The target is a bacterial cyclase, possibly a single domain of the full protein. Its binding site combines a stretch of helix with neighbouring loops.

Target sequence: MTTTLKIDIQVRDYDLWRHAFSQDQAGRAAHGMRRYRIFRPVDDDKRVLLDADFDESASAQGFLDVLRSKVWPDPEKAPAKIGQPTAVVARLVETHEY

The starting design is a helical minibinder of 67 residues: MLSEEERERRKRIAPIIEEDVKRGSKAPRAILKWILPEKREKKAKELEKLAKESPEKALEEIKKLLQ

Here is the predicted structure of the unmutated complex.
Amino acid sequence: MTTTLKIDIQVRDYDLWRHAFSQDQAGRAAHGMRRYRIFRPVDDDKRVLLDADFDESASAQGFLDVLRSKVWPDPEKAPAKIGQPTAVVARLVETHEY
Amino acid sequence: MLSEEERERRKRIAPIIEEDVKRGSKAPRAILKWILPEKREKKAKELEKLAKESPEKALEEIKKLLQ
């Protein structure tokens, strides 16, 4: 069963965010992350949408807890963030290809 | 020599650094390490210390380094 952590972040600059993301301060693989996808809204250069897949919801929640407690509050680790990101842990229940 | 991409990035980032220095944020240390690859850790520490003593002098030095 795939669980997806879905995060929506407003950022001051995408390249700055992407650099901070590359530092992997929360430990993506160590928390069981299998893959991620990064989206940029077509009409908003200062917003990032992240989908990150895990095998179990507890793993996704554990990673989110570290983001909330250790990463997002620290301007040195999260220099690009504006305000409070939103996040939800969701089960994948259906996919389809045409 | 700086590429066009690096010059454009520095232009976008400079006002972000300025805002953070003025409000006393620790974010500039991380940003400068990214933007200034050579001597990045040592220089970023020096600028963080200077910013605590004189934000105005720190911004002066940062502007010089980003040009």
């Amino acid at each position: 069963m795939t669980t997806t952590l879905k995060i929506d972040i407003q950022v001051r600059d995408y390249d700055l965010w992407r650099h901070a993301f590359s530092q992997d301060q929360a430990g993506r693989a160590a928390h069981g992350m299998r893959r991620y996808r990064i989206f940029r809204p077509v009409d908003d250069d200062k917003r990032v949408l992240l989908d990150a897949d895990f095998d179990e919801s507890a793993s996704a929640q554990g990673f989110l807890d570290v983001l909330r407690s250790k990463v997002w509050p620290d301007p040195e680790k999260a220099p690009a963030k504006i305000g409070q990101p939103t996040a939800v842990v969701a089960r994948l229940v259906e996919t389809h290809e045409y | 020599m700086l590429s066009e991409e690096e010059r454009e990035r520095r232009k976008r980032i400079a006002p972000i650094i300025e805002e953070d220095v003025k409000r006393g944020s620790k974010a500039p240390r991380a940003i400068l390490k990214w933007i200034l690859p050579e001597k990045r850790e040592k220089k970023a520490k020096e600028l963080e210390k200077l910013a605590k003593e004189s934000p105005e002098k720190a911004l002066e030095e940062i502007k010089k380094l980003l040009q």

On the target, D15, L16 and H19 form the helical part of the site, while R12, D13, P75, E76 and P79 lie in loops. The binder meets them with its first two helices. Each round mutates the template, meaning the best design so far. All structures and outcomes here are computed, and none has been measured in an experiment.

## Round 1: position 13

Problem: What does I13F do in the binder's first helix?

Solution: Predicted affinity falls sharply, and the template stays. I13 rests against target D13, and the larger phenylalanine also reaches target L16. However, binder E19 loses its salt bridge to target R12, which may outweigh the added packing.

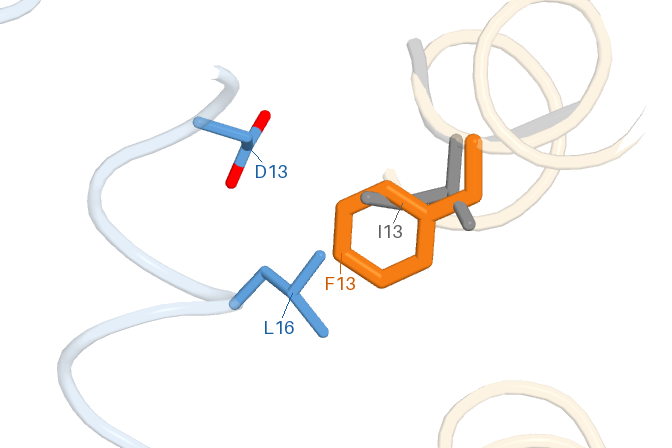
I13F is shown with the old side chain in gray, the new one in orange, and target D13 and L16 in blue. In every panel, a dashed line is a polar contact in that particular model; the discussion ignores those that don't recur across predictions.

## Round 2: position 25

Problem: How does S25N fare in the loop after helix 1?

Solution: It brings a large predicted loss and is dropped. Serine grazes target P75, whereas asparagine makes no lasting contact. So small a difference does not explain the size of the loss.

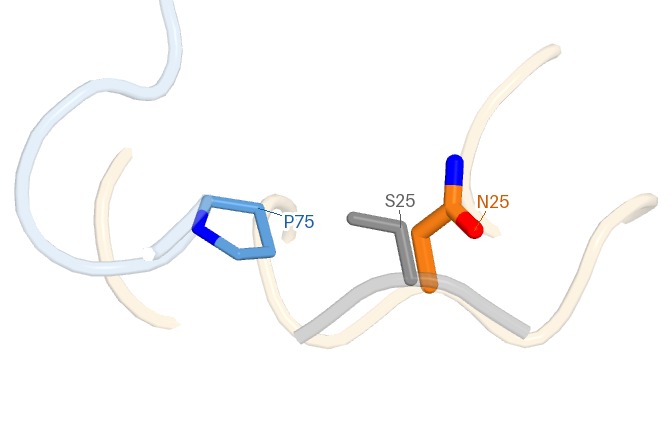
S25N is shown beside target P75.

## Round 3: positions 27, 29 and 30

Problem: What follows from A27R/R29T/A30K in helix 2?

Solution: The set is strongly disfavored by the calculation, which cannot place the binder reliably. In the template, A27 lies against target P75 and P79, A30 touches target E76, and R29 forms a salt bridge with that glutamate. Long side chains may crowd this loop, and threonine cannot supply the charge, but these effects are not separated.

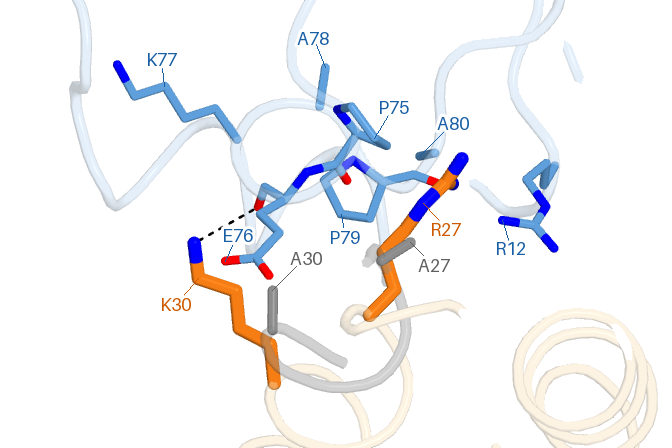
A27R and A30K are shown with target R12 and the stretch from P75 to A80.

## Round 4: positions 13, 27 and 46

Problem: How does I13F/A27G/E46K compare with the template?

Solution: Predicted binding is greatly reduced, with no dependable bound arrangement. The mutations alter side chains facing target D13 (binder I13) and target P75 and P79 (binder A27), and reverse a helix 3 charge that has no steady target partner. No single mutation can be blamed.

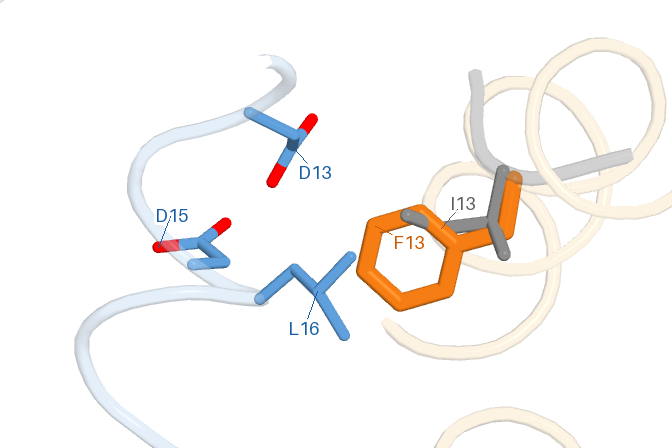
I13F is shown with target D13, D15 and L16.

## Round 5: position 40

Problem: What is the effect of R40W in helix 3?

Solution: Predicted affinity rises, and this variant becomes the template. Neither arginine nor tryptophan touches the target consistently, so contacts do not explain the gain. An effect on the binder's own fold is possible.

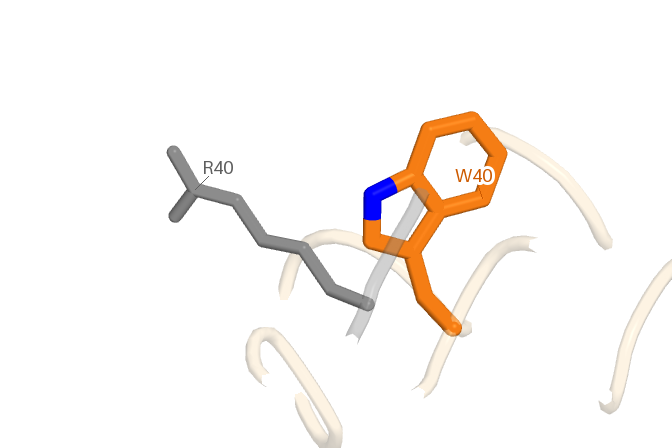
R40W is shown with no target residue near enough to draw.

## Round 6: position 27

Problem: What does A27G do by itself?

Solution: Predicted binding is reduced, so the template keeps alanine. Its methyl group sits against target P75 and P79, which glycine only brushes. Binder I16 gains a backbone hydrogen bond to target R12, apparently too little to offset the weaker packing or glycine's greater flexibility in a helix.

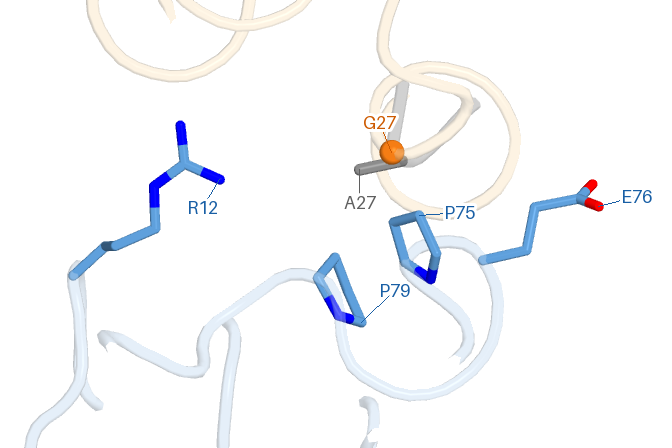
A27G is shown with target R12, P75, E76 and P79.

## Round 7: positions 16, 31 and 34

Problem: How does the design respond to I16Y/I31W/W34R, across helices 1 and 2?

Solution: The predicted loss is large, and the variant's placement is uncertain. In the template, I16 leans on target R12, I31 on target L16, and W34 on target D15, L16 and H19. Enlarging both isoleucines while replacing a broad ring with a flexible, charged chain plausibly spoils this fit.

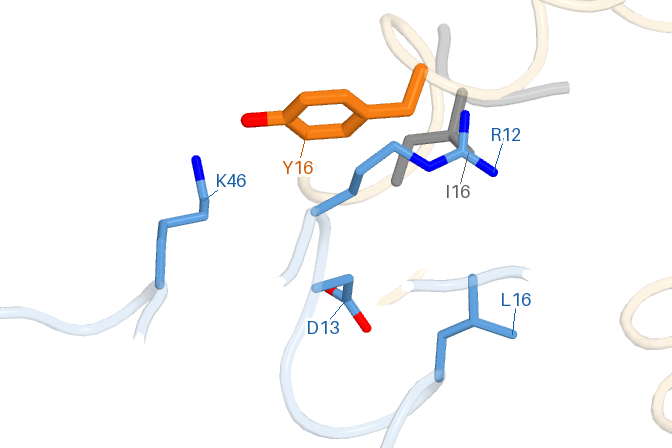
I16Y, laid onto the earlier design's pose, is shown with target R12, D13, L16 and K46.

## Round 8: positions 27, 36 and 39

Problem: What comes of A27G/L36F/K39D, in helix 2 and the following loop?

Solution: Predicted binding is improved, and all three mutations enter the template. G27 again only skims target P75 and P79, and positions 36 and 39 have no stable target contact before or after. Binder I16 gains its backbone hydrogen bond to target R12, and binder K26 settles against target E76. Since A27G alone is disfavored, one or both loop mutations probably help indirectly.

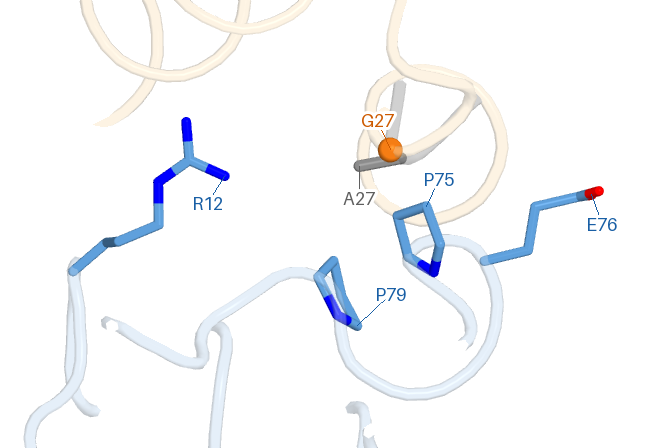
A27G is shown near target R12, P75, E76 and P79.

## Round 9: positions 13, 23 and 58

Problem: Where does I13F/R23A/A58V, in helices 1 and 4, leave the design?

Solution: It yields a predicted gain and becomes the template. F13 touches target L16 as well as D13, R23A removes a positive charge close to target R12, and position 58 stays out of steady contact. Binder R9 now meets target D15 and binder K33 forms a salt bridge with target E76, although binder E5 nears the like-charged D15 and I16 loses its hydrogen bond. Relief of repulsion at position 23 is a plausible contributor, but it is never tested alone.

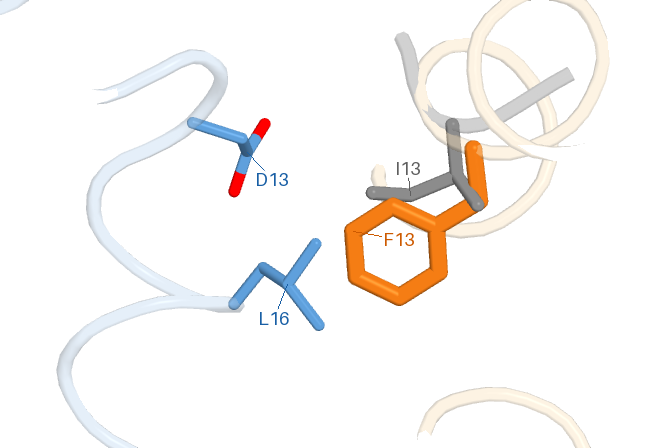
I13F is shown against target D13 and L16.

## Round 10: position 26

Problem: What happens with K26R in helix 2?

Solution: Predicted affinity falls steeply, and lysine stays. K26 lies against target E76, whereas the arginine variant binds in a different modelled orientation. There R26 hydrogen bonds to the backbone of target W72 and A78 and touches P73, D74, P75 and K81. It also sits near the positive charges of target R12 and K81, so repulsion or the shift itself may outweigh the new contacts.

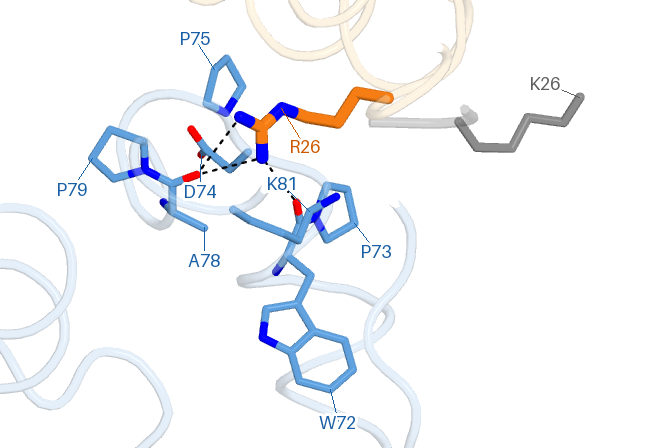
K26R, with the old binder laid onto the new pose, is shown among target W72, P73, D74, P75, A78, P79 and K81.

## Round 11: positions 12, 16 and 26

Problem: How does the binder fare with R12I/I16P/K26E?

Solution: The calculation strongly disfavors it and finds no trustworthy complex. In the template, binder R12 forms salt bridges with target D13 and D15, I16 touches target R12, and K26 touches target E76. Each mutation could hurt: isoleucine cannot pair with acids, proline tends to break helices, and glutamate may repel E76.

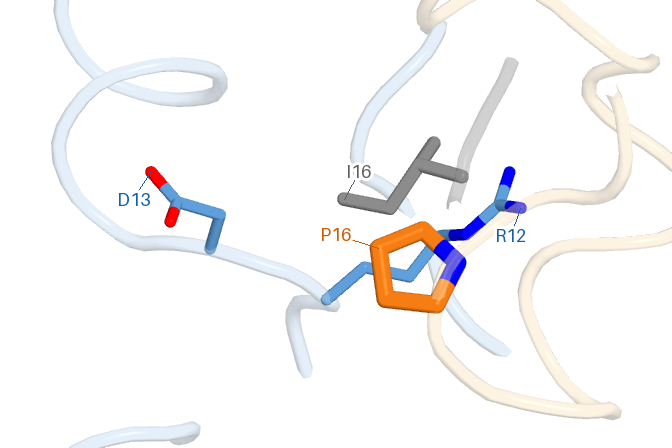
I16P, laid onto the earlier design's pose, is shown with target R12 and D13.

## Round 12: position 27

Problem: What does G27F do in helix 2?

Solution: Predicted binding is greatly reduced, and no clear docking position emerges. G27 lies just within reach of target P75, E76 and P79. That gap accommodates alanine in earlier templates but is probably too narrow for a phenyl ring.

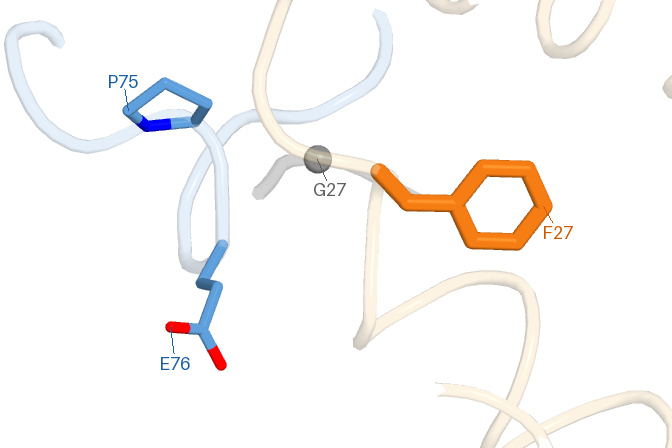
G27F, laid onto the earlier design's pose, is shown with target P75 and E76.

## Round 13: positions 16, 31 and 34

Problem: What is the result of I16Y/I31Y/W34E?

Solution: A large predicted loss leaves the template as it is. Y16 adds hydrogen bonds with target R12 and packing against D13 and L16, while Y31 keeps isoleucine's contact with L16. E34 hydrogen bonds to target H19 but gives up tryptophan's packing across D15, L16 and H19. Binder F13 also shifts from target D13 toward D15 and H19, and binder R29 leaves target E76. Losing the tryptophan may be the main cost, though this round cannot isolate it.

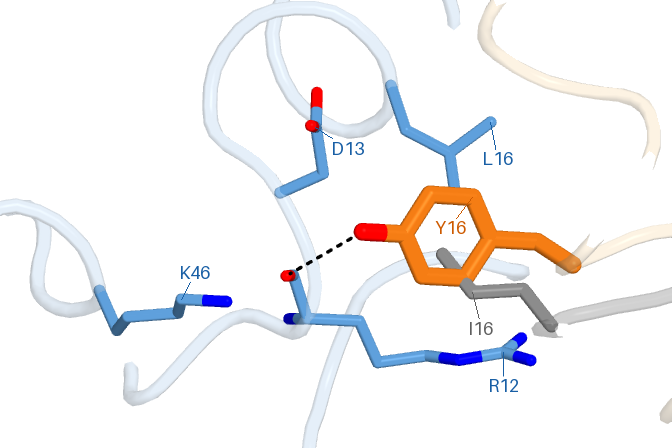
I16Y is shown with target R12, D13, L16 and K46.

## Round 14: position 25

Problem: How does S25N behave on the current template?

Solution: Predicted binding is essentially unchanged, and serine is retained. Asparagine now rests against target P75, which serine only grazes, without evident benefit. The contrast with round 2 suggests that this mutation's effect depends on the surrounding sequence.

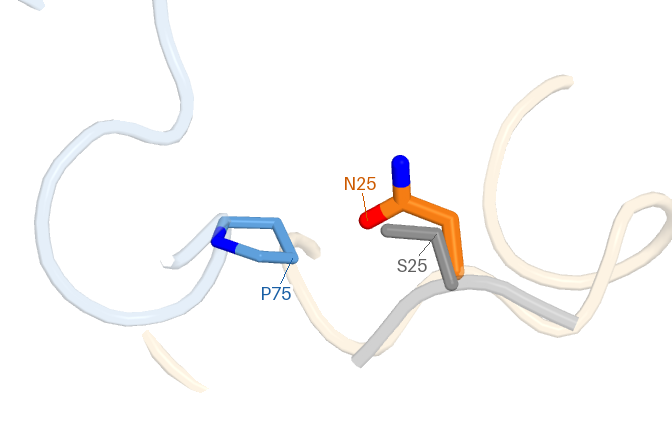
S25N is shown next to target P75.

## Round 15: position 28

Problem: What follows from P28Y in helix 2?

Solution: It is favored by the calculation and carried forward. Neither residue holds a steady contact with the target. Binder I16 regains its backbone hydrogen bond to target R12 while binder A30 leaves target E76, so replacing the rigid proline may let the helices settle differently.

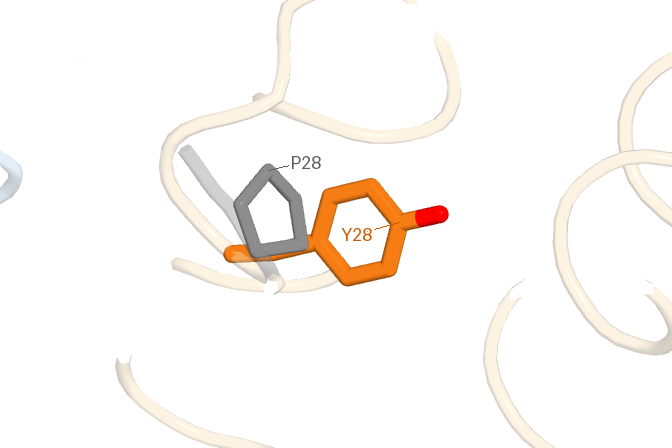
P28Y is shown with no target residue within drawing distance.

## Round 16: position 34

Problem: How does W34H compare with the template?

Solution: Predicted affinity falls a long way, so tryptophan stays. W34 covers target D15 and H19, while histidine touches and hydrogen bonds to H19 only. The polar bond apparently cannot replace the larger ring's packing, which also fits the losses in sets containing W34R and W34E.

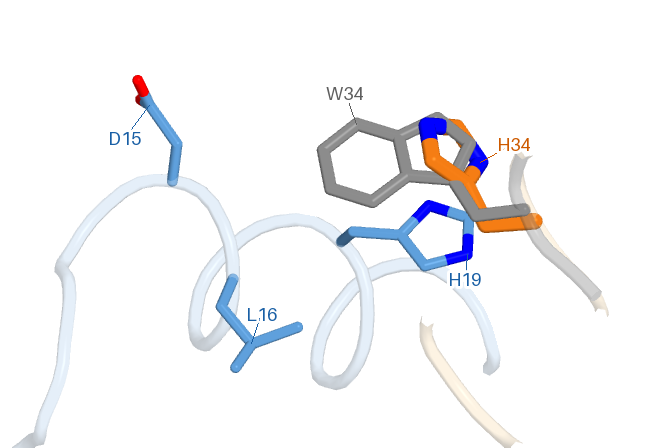
W34H is shown with target D15, L16 and H19.

## What the predictions favor

The best design is the round 15 template, which carries I13F/R23A/A27G/P28Y/L36F/K39D/R40W/A58V. Its predicted binding is far better than that of the starting design, and its interface is modelled with confidence.

Final sequence: MLSEEERERRKRFAPIIEEDVKAGSKGYRAILKWIFPEDWEKKAKELEKLAKESPEKVLEEIKKLLQ

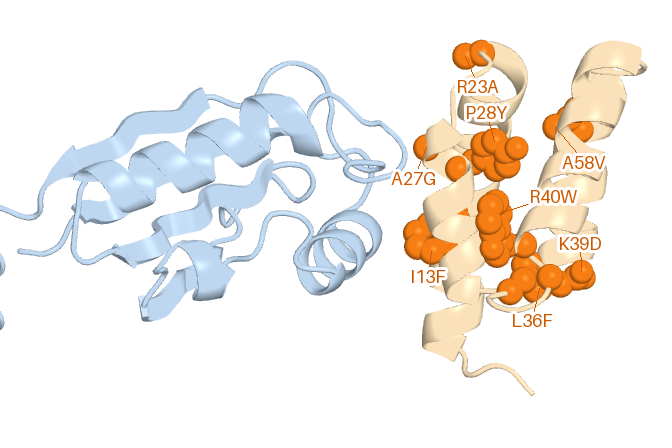
The final complex is shown with the target in pale blue, the binder in pale orange, and side chains that differ from the start as orange spheres.

The predictions favor complementary charges around a nonpolar centre. On helix 1, binder R9 pairs with target D15, binder R12 with target D13 and D15, and the acidic E19 and D20 with target R12. Nearby binder position 23 is neutral in the best design. On helix 2, the basic R29 and K33 meet target E76.

In the centre, the binder's hydrophobic F13 and I31 cover target L16, I16 lies along target R12, and W34 spans target D15 and H19. The case for a large aromatic side chain is clearest at position 34, whereas F13 is favored only in combination with other mutations. Small residues at binder positions 27 and 30 appear to suit the target's proline-rich loop.

The calculations argue against bulk at binder position 27, arginine at 26 and a smaller, polar side chain at 34, even where new hydrogen bonds form. Sets that replace I16 and I31 with aromatics, or remove binder R12 while putting proline into helix 1, are also disfavored. Positions outside the contact surface deserve attention too, since R40W and P28Y each improve predicted binding without steadily touching the target.